Client: My target is the Chryseobacterium transposase IS111A/IS1328/IS1533 N-terminal domain-containing protein, possibly just one domain of it: MSKLSKKVIGVDVGAKFLTVSFTDNVNQDQVFNIQNNQRSILSFLKKFPTEDYCLAIEATGNYSSRILHLSLDNGFESSLINCMSVNIFQG

The starting binder is this nanobody: QVQLVESGGGLVQAGGSLRLSCTASGYTFDLIIMAWYRQAPGKERELVAAIVGPSLLNYADSVKGRFTISRDNTKNTVSLQMDSLKPEDTAVYYCNADMIEGGILSENEFWGQGTQVTVSS

Here is the predicted structure of the unmutated complex.
């Protein structure tokens, strides 16, 4: 039996920090920051089952490539969510 | 500084059970994610189970239905009940924890010294 849907790990990308959010297996929301570096990202990602979670990464700048590539290399379905209105306003 | 101390390993026949325990000492920080990993000779260390707060996060496929992770936050203890053990479960089992410091999940992973589990056929 294949899974019909996955829970989403939301990622809001900053230069130094990623804000990660997800709903756990008792439907409680978890939100915290991790550092935007390879060690912290891999340590975080390895604790999640790729069958049950996918990543939605909000790309508001140039800093999303690390989390995107690391998650894909580690078997996650990962999508960039590009906020066009944020980019247009120039912050 | 946080130190993690594992206990409960040993030698058991296939089909048997063991319960591993890991207690954090020096606890002045919120330990947010706790996990068990294992490493068999010649293999890479692999996740066995993880828990965030009171909630299960993950089991490795090879242990689903046989192993149960649980956590007692009042004692900063995480346990792994291992039932229906197979020779393939033979490994050193390591306790692992991550904590929040200033709103940030710590880059420093905390590891115990490991406890040997040996399952004989």

How does it sit?

Consultant: Every structure and effect I describe is computed, not measured. Numbering runs sequentially along each chain, without an antibody scheme.

The binder's CDR3 lies along a target strand: Gly103 and Leu105 make backbone hydrogen bonds to target Asn33, while Leu105 packs against target Phe32 and Ile34. Binder Glu107 bonds to target Asn37 and Arg39. In CDR2, Val52 meets target Phe22 and Gln30. On a target helix, Lys47 is surrounded by binder Ile33, Ala50, Asn58, Asn96 and Asp98, the last forming a salt bridge.

Client: Would p.Ile100Trp/p.Ile104Val/p.Asn108Tyr/p.Glu109Ser be a step backward for this binder?

Consultant: Yes, predicted binding worsens. All four lie in CDR3, where Ile100 rests on target Phe32, Ile104 rests on target Phe17, and the other two graze the helix. The variant has no reliable placement. The added aromatic bulk might fit poorly, but no mutation is isolated.

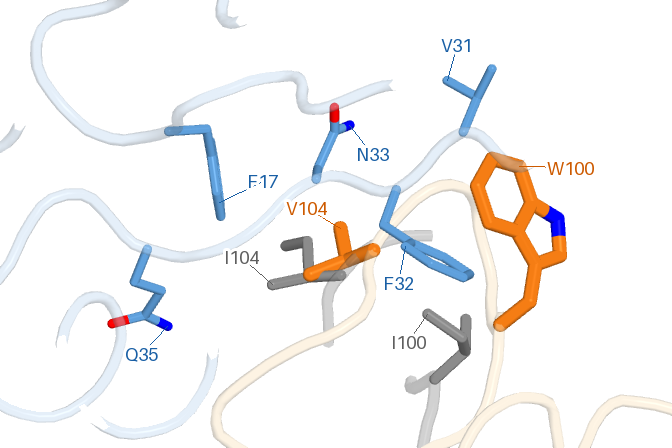
Close-up of p.Ile104Val and p.Ile100Trp near target Phe17, Phe32 and Asn33, with old side chains gray, new ones orange and target residues blue. The close-ups each come from a single predicted structure, whose polar contacts are dashed; the text follows the consensus of the predictions, so the two can differ.

Client: Does p.Met34Leu/p.Asp98Glu/p.Ile104Val compromise binding relative to the running best?

Consultant: No, it's a predicted improvement and becomes the running best. In CDR3, Glu98 keeps the salt bridge to target Lys47 and adds a hydrogen bond to Ser43, plausibly through its longer reach. Val104 touches target Asn33 and Ile34 as well as Phe17, although Ile100 leaves target Phe32. Position 34, in CDR1, has no consistent contact either way. The credit belongs to the set.

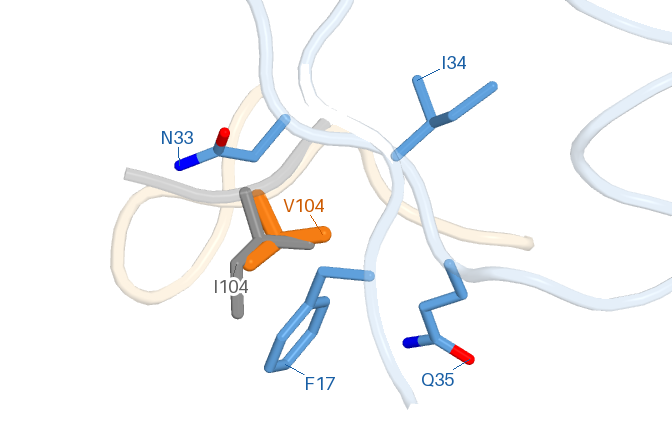
Close-up of p.Ile104Val with target Phe17, Asn33, Ile34 and Gln35.

Client: Would you keep the p.Leu57Phe/p.Asn58Arg/p.Asn108Asp variant or drop it?

Consultant: Drop it; predicted binding suffers badly, and no dependable pose emerges. Leu57 in CDR2 and Asn108 in CDR3 hardly touch the target, but Asn58 in CDR2 hydrogen-bonds to target Tyr53 and the Lys47 backbone. A long, positive arginine may be unable to reproduce those bonds.

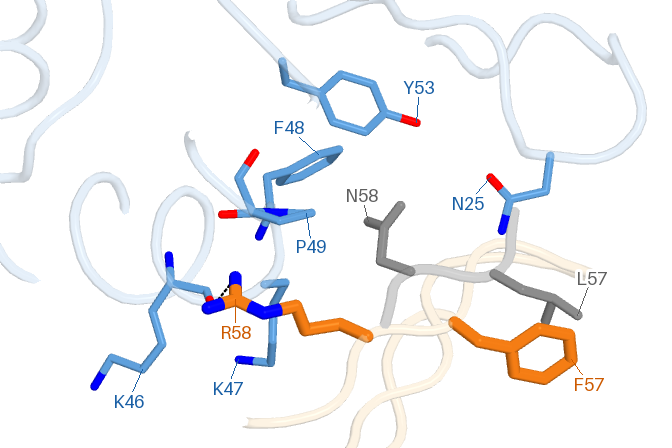
Close-up of p.Asn58Arg and p.Leu57Phe near target Asn25, Lys47, Pro49 and Tyr53.

Client: Categorise p.Val52Ile: affinity-enhancing, affinity-reducing, or affinity-neutral.

Consultant: Affinity-enhancing in the prediction, so it is carried forward. This CDR2 valine sits against target Phe22, Phe32 and Phe48. Isoleucine retains all three and reaches target Lys47, while binder Glu107 gains a hydrogen bond to target Gln35. The extra carbon probably fills the aromatic patch more snugly.

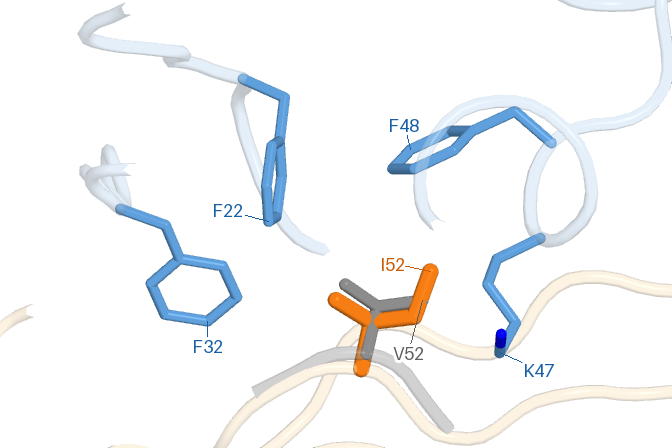
Close-up of p.Val52Ile with target Phe22, Phe32, Lys47 and Phe48.

Client: Does p.Pro54Leu/p.Leu57Tyr/p.Glu98Tyr/p.Val104Gln hurt the binder's binding?

Consultant: Yes, it is expected to hurt greatly, and the pose shifts. Tyr98 finds target Phe32, Ile34 and Phe44 but gives up the Lys47 salt bridge and Ser43 bond. Gln104 loses valine's packing. In CDR2, Leu54 leaves target Gln30 and Tyr57 loses a backbone bond to target Asn25. The new aromatic contacts apparently cannot repay those losses.

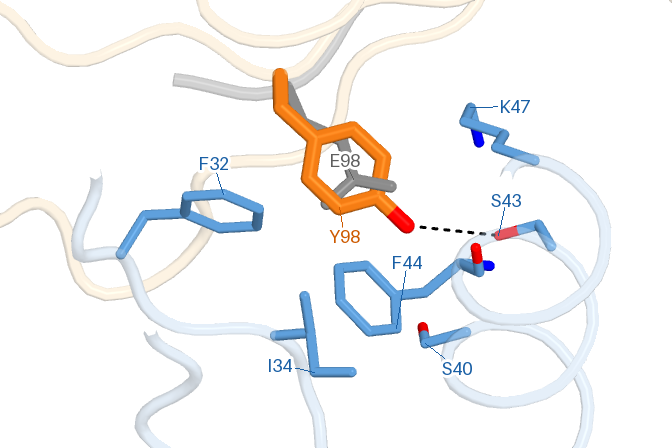
Close-up of p.Glu98Tyr near target Phe32, Ser43, Phe44 and Lys47, with the old binder laid onto the new pose.

Client: Would the p.Ala50Tyr/p.Tyr59Leu/p.Glu98Lys/p.Leu105Phe variant bind the target better or worse than the running best?

Consultant: Much worse, by prediction, with no credible pose. Ala50 and Tyr59 in CDR2 only brush the target. Lys98 would put a positive charge where glutamate pairs with target Lys47, and Phe105 might overfill leucine's place against target Phe32, Ile34 and Phe44. Either could contribute.

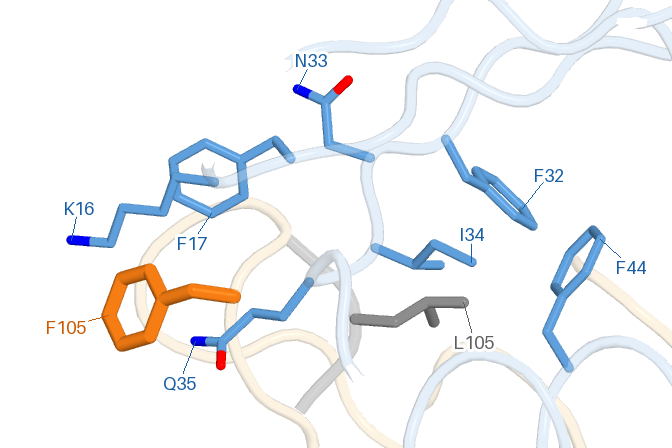
Close-up of p.Leu105Phe near target Phe32, Ile34 and Phe44, with the variant laid onto the earlier pose.

Client: Would p.Glu107Ser be a step backward?

Consultant: Yes, a large one in the model, which can no longer place the binder reliably. This CDR3 glutamate hydrogen-bonds to target Gln35 and Asn37, and its backbone bonds to target Arg39. Serine is probably too short for the side-chain bonds, which suggests they anchor the loop.

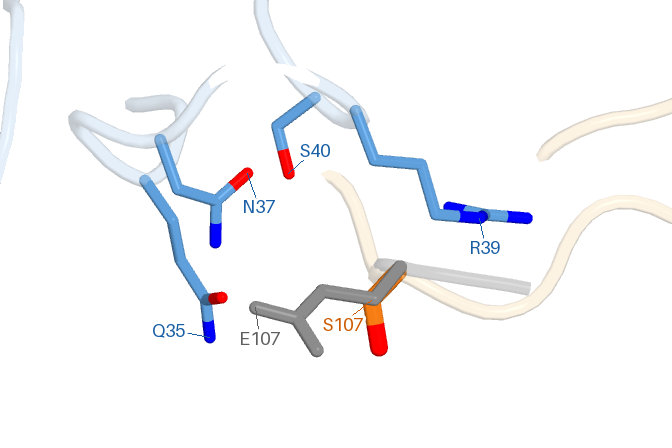
Close-up of p.Glu107Ser with target Gln35, Asn37, Arg39 and Ser40.

Client: Does p.Pro54Arg/p.Val104Arg/p.Glu107Leu compromise binding?

Consultant: Yes, it severely compromises predicted binding and leaves the pose uncertain. Arginines replace compact residues that sit against target Gln30 and Phe17. Leucine has more reach than serine at 107, but its side chain cannot hydrogen-bond, which fits a need for both length and polarity there.

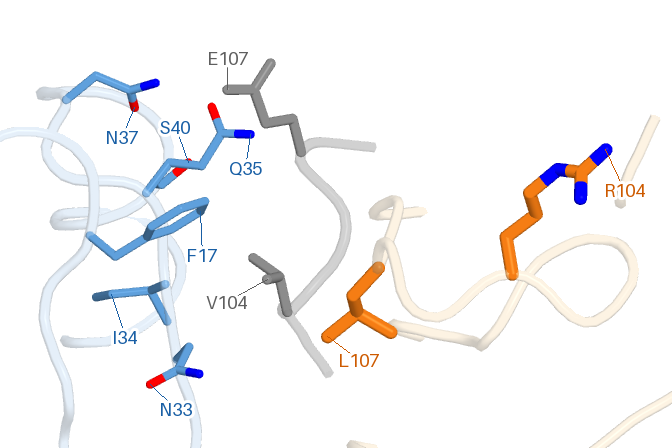
Close-up of p.Glu107Leu and p.Val104Arg near target Phe17, Gln35 and Asn37, with the variant laid onto the earlier pose.

Client: Would you keep p.Gly53Leu or drop it?

Consultant: Drop it; computed binding falls sharply. This CDR2 glycine only skims target Phe32, and leucine merely skims Phe32 and Gln30. The contacts don't explain the loss.

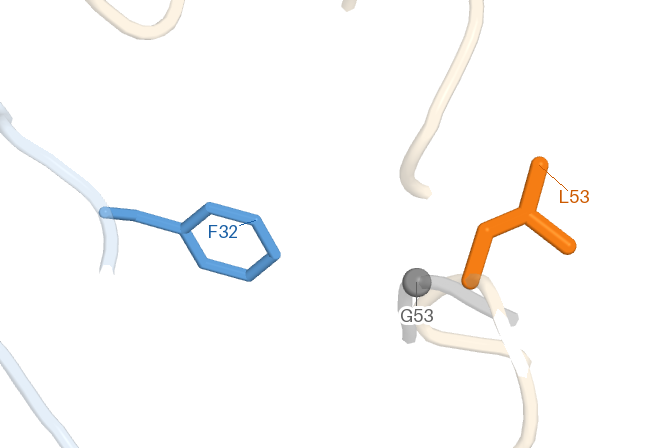
Close-up of p.Gly53Leu with target Phe32.

Client: How would you categorise p.Asp30Ser?

Consultant: Affinity-reducing, as modelled. Neither residue at this CDR1 position holds a contact with the target. Elsewhere, binder Ser55 gains a backbone bond to target Asn25, while Glu107 loses its bond to target Gln35. Any effect seems indirect.

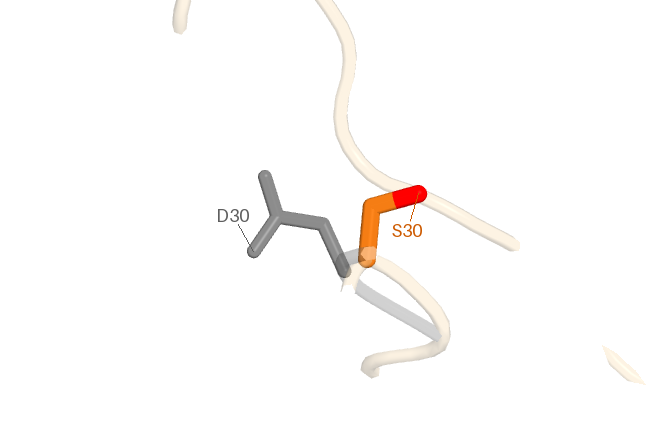
Close-up of p.Asp30Ser, with no target residue near enough to be drawn.

Client: Does p.Gly53Leu/p.Leu57Thr/p.Leu105Ile/p.Asn108Asp hurt binding?

Consultant: No, it is predicted to help, and all four enter the running best. Thr57 keeps its backbone bond to target Asn25 and adds a hydroxyl bond that leucine cannot make. Ile105 preserves leucine's contacts, Asp108 has no steady partner, and Leu53 still just skims target Phe32. Nearby, Ile100 returns to target Phe32 and Gly103 regains its backbone bond to target Asn33.

Thr57 is a plausible contributor, though it isn't isolated. Leu53 fared badly alone, so its effect may depend on its neighbours, or the other mutations may outweigh it.

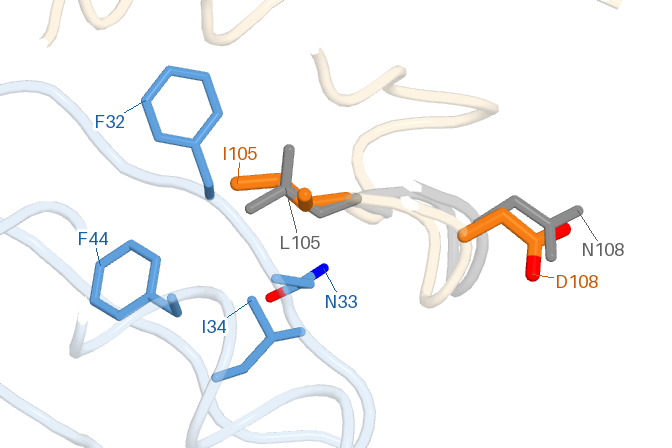
Close-up of p.Leu105Ile and p.Asn108Asp with target Phe32, Asn33, Ile34 and Phe44.

Client: Would p.Leu53Asn/p.Leu56Trp/p.Asn58Ser/p.Glu98Lys bind better or worse than the running best?

Consultant: Far worse, the prediction says, without a trustworthy pose. Position 53 has little contact to lose, but Leu56 in CDR2 nestles against target Phe22, Asp24 and Phe48, where tryptophan may be too large. Serine shortens the hydrogen-bonding side chain at 58, and Lys98 again reverses the charge facing target Lys47.

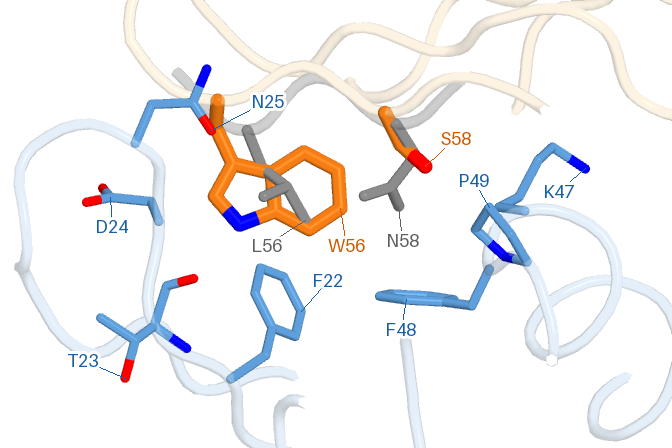
Close-up of p.Leu56Trp and p.Asn58Ser near target Phe22, Asp24, Lys47 and Phe48, with the variant laid onto the earlier pose.

Client: Would p.Pro54Arg on its own be a step backward?

Consultant: Yes, predicted binding worsens drastically, and the binder finds no convincing position. Pro54 rests against target Gln30. Its ring may also hold CDR2 in shape, something neither arginine nor the earlier leucine would do.

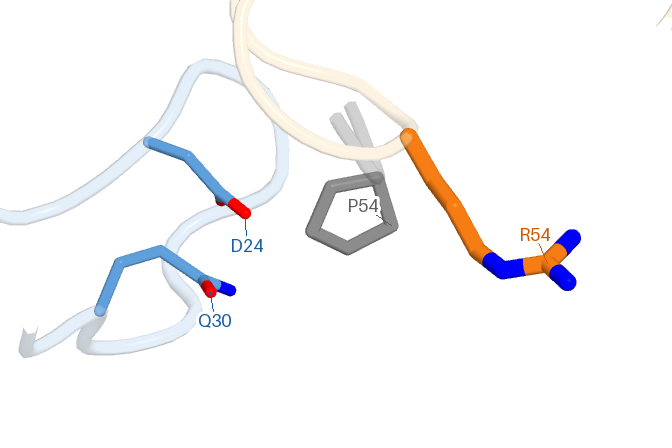
Close-up of p.Pro54Arg with target Asp24 and Gln30.

Client: Does p.Ile33Phe/p.Leu53Glu/p.Ser55Arg/p.Ile105Leu compromise binding?

Consultant: Yes, heavily, according to the model. Phe33 in CDR1 adds target Phe32 and Phe44 to its Lys47 contact, but framework Tyr37 loses its bonds to target Lys46 and Lys47. In CDR2, Arg55 forfeits serine's bond to target Asp24, and Glu53 only brushes target Gln30. Leu105 loses target Phe44. The larger ring at 33 may disturb the fit around the helix, though blame can't be assigned.

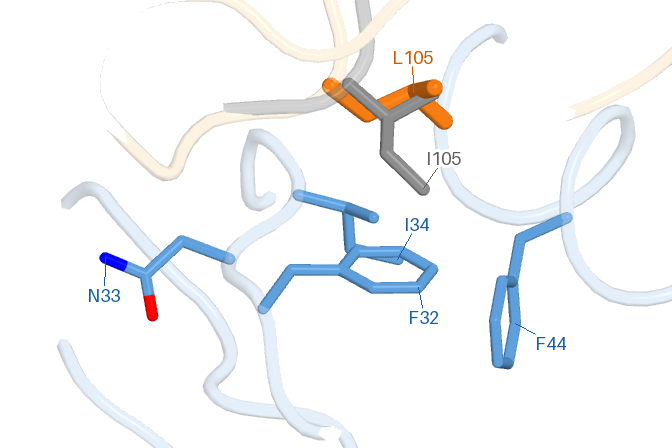
Close-up of p.Ile105Leu with target Phe32, Asn33, Ile34 and Phe44.

Client: Keep or drop p.Ala35Tyr/p.Leu56Gln/p.Gly103Tyr/p.Glu107Thr?

Consultant: Drop it; expected binding suffers greatly, and no pose is well supported. Tyrosines could crowd Ala35, in CDR1 against target Lys47, and Gly103, at the backbone pairing with target Asn33. Gln56 brings a polar group to target Phe22 and Phe48, while Thr107 probably falls short of target Asn37.

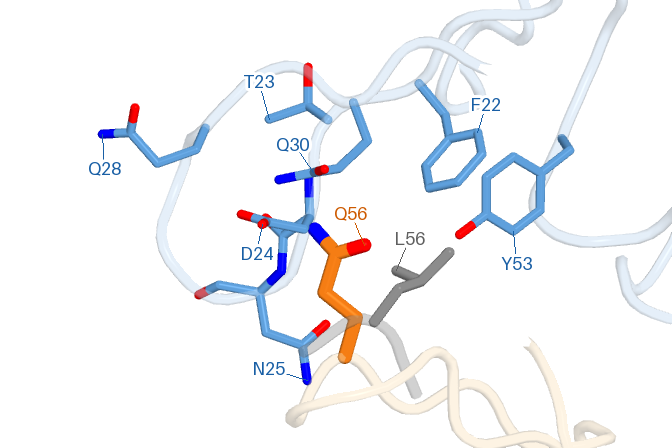
Close-up of p.Leu56Gln near target Phe22, Asp24 and Asn25, with the variant laid onto the earlier pose.

Client: Which category fits p.Ile52Leu/p.Thr57Lys/p.Gly103Asn/p.Glu109Ile?

Consultant: Strongly affinity-reducing in the prediction, with a shifted pose. Leu52 swaps target Phe22 for Lys47, Lys57 loses its bonds to target Asn25, and Ile109 touches target Arg39 instead of forming a salt bridge with Lys47. Asn103 adds a hydrogen bond to target Asn33, apparently too little to compensate.

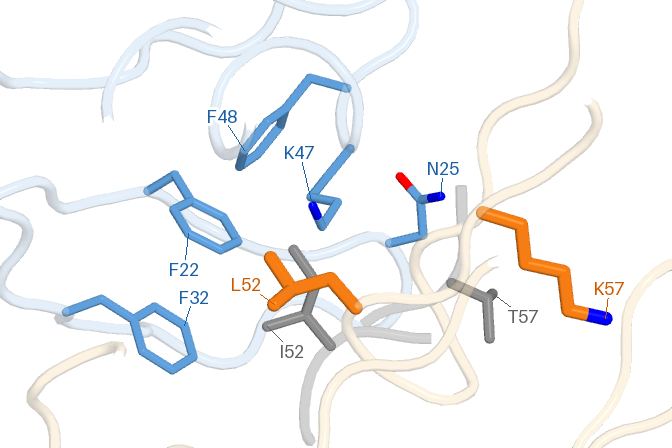
Close-up of p.Ile52Leu and p.Thr57Lys with target Phe22, Asn25, Phe32, Lys47 and Phe48.

Client: Does p.Asp30Ser/p.Met99Leu/p.Ile105Leu hurt binding?

Consultant: Yes, predicted binding drops steeply, and the placement becomes unreliable. Neither Asp30 nor Met99, in CDR3, steadily touches the target, and leucine at 105 served in earlier designs. Ser30 was unfavorable alone, but the contacts don't account for so large a loss.

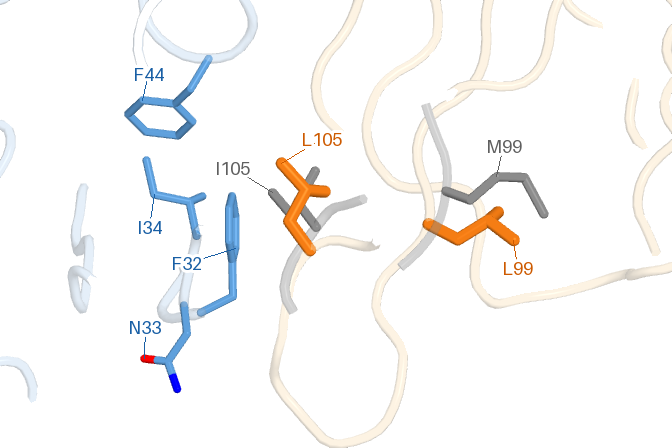
Close-up of p.Ile105Leu and p.Met99Leu with target Phe32, Asn33, Ile34 and Phe44.

Client: Which design comes out best overall?

Consultant: The one carrying p.Met34Leu/p.Val52Ile/p.Gly53Leu/p.Leu57Thr/p.Asp98Glu/p.Ile104Val/p.Leu105Ile/p.Asn108Asp. It is predicted to bind far better than the start, with a confidently modelled interface. Its sequence is: QVQLVESGGGLVQAGGSLRLSCTASGYTFDLIILAWYRQAPGKERELVAAIILPSLTNYADSVKGRFTISRDNTKNTVSLQMDSLKPEDTAVYYCNAEMIEGGVISEDEFWGQGTQVTVSS

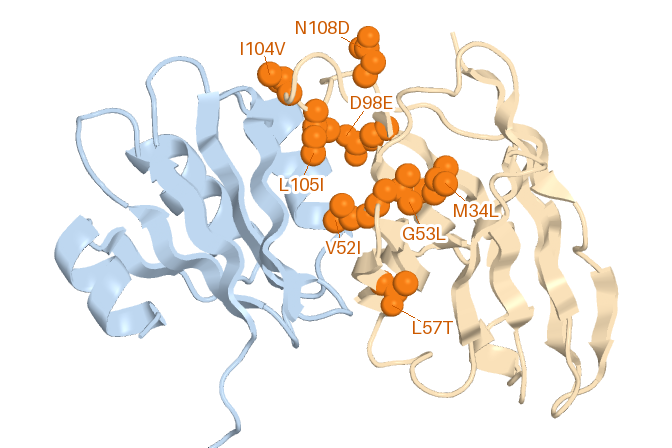
The whole final complex, with the target pale blue, the binder pale orange and side chains that differ from the start as orange spheres.

Client: So what does this target want from a binder?

Consultant: The predictions favor medium-sized aliphatic side chains on its aromatic surface: binder Ile52 against target Phe22, Phe32 and Phe48, Leu56 beside it, and Ile105 against target Phe32, Ile34 and Phe44. Binder Gly103 and Ile105 pair backbones with target Asn33, while Val104 covers target Phe17.

Around target Lys47, they favor acidic partners at binder 98 and 109, hydrogen bonds from Tyr37, Asn58 and Asn96, and a small residue at 35. At the edges, they favor Glu107 reaching target Asn37, the small hydroxyl residues Ser55 and Thr57 facing target Asp24 and Asn25, and Pro54 against target Gln30.

Single mutations support Ile52, Pro54, Glu107 and, indirectly, Asp30; the rest is inferred from contacts and combined mutations. The predictions argue against shortening Glu107, replacing Pro54, placing positive charge opposite target Lys47, or adding bulky aromatics to the interface, even where they gain contacts.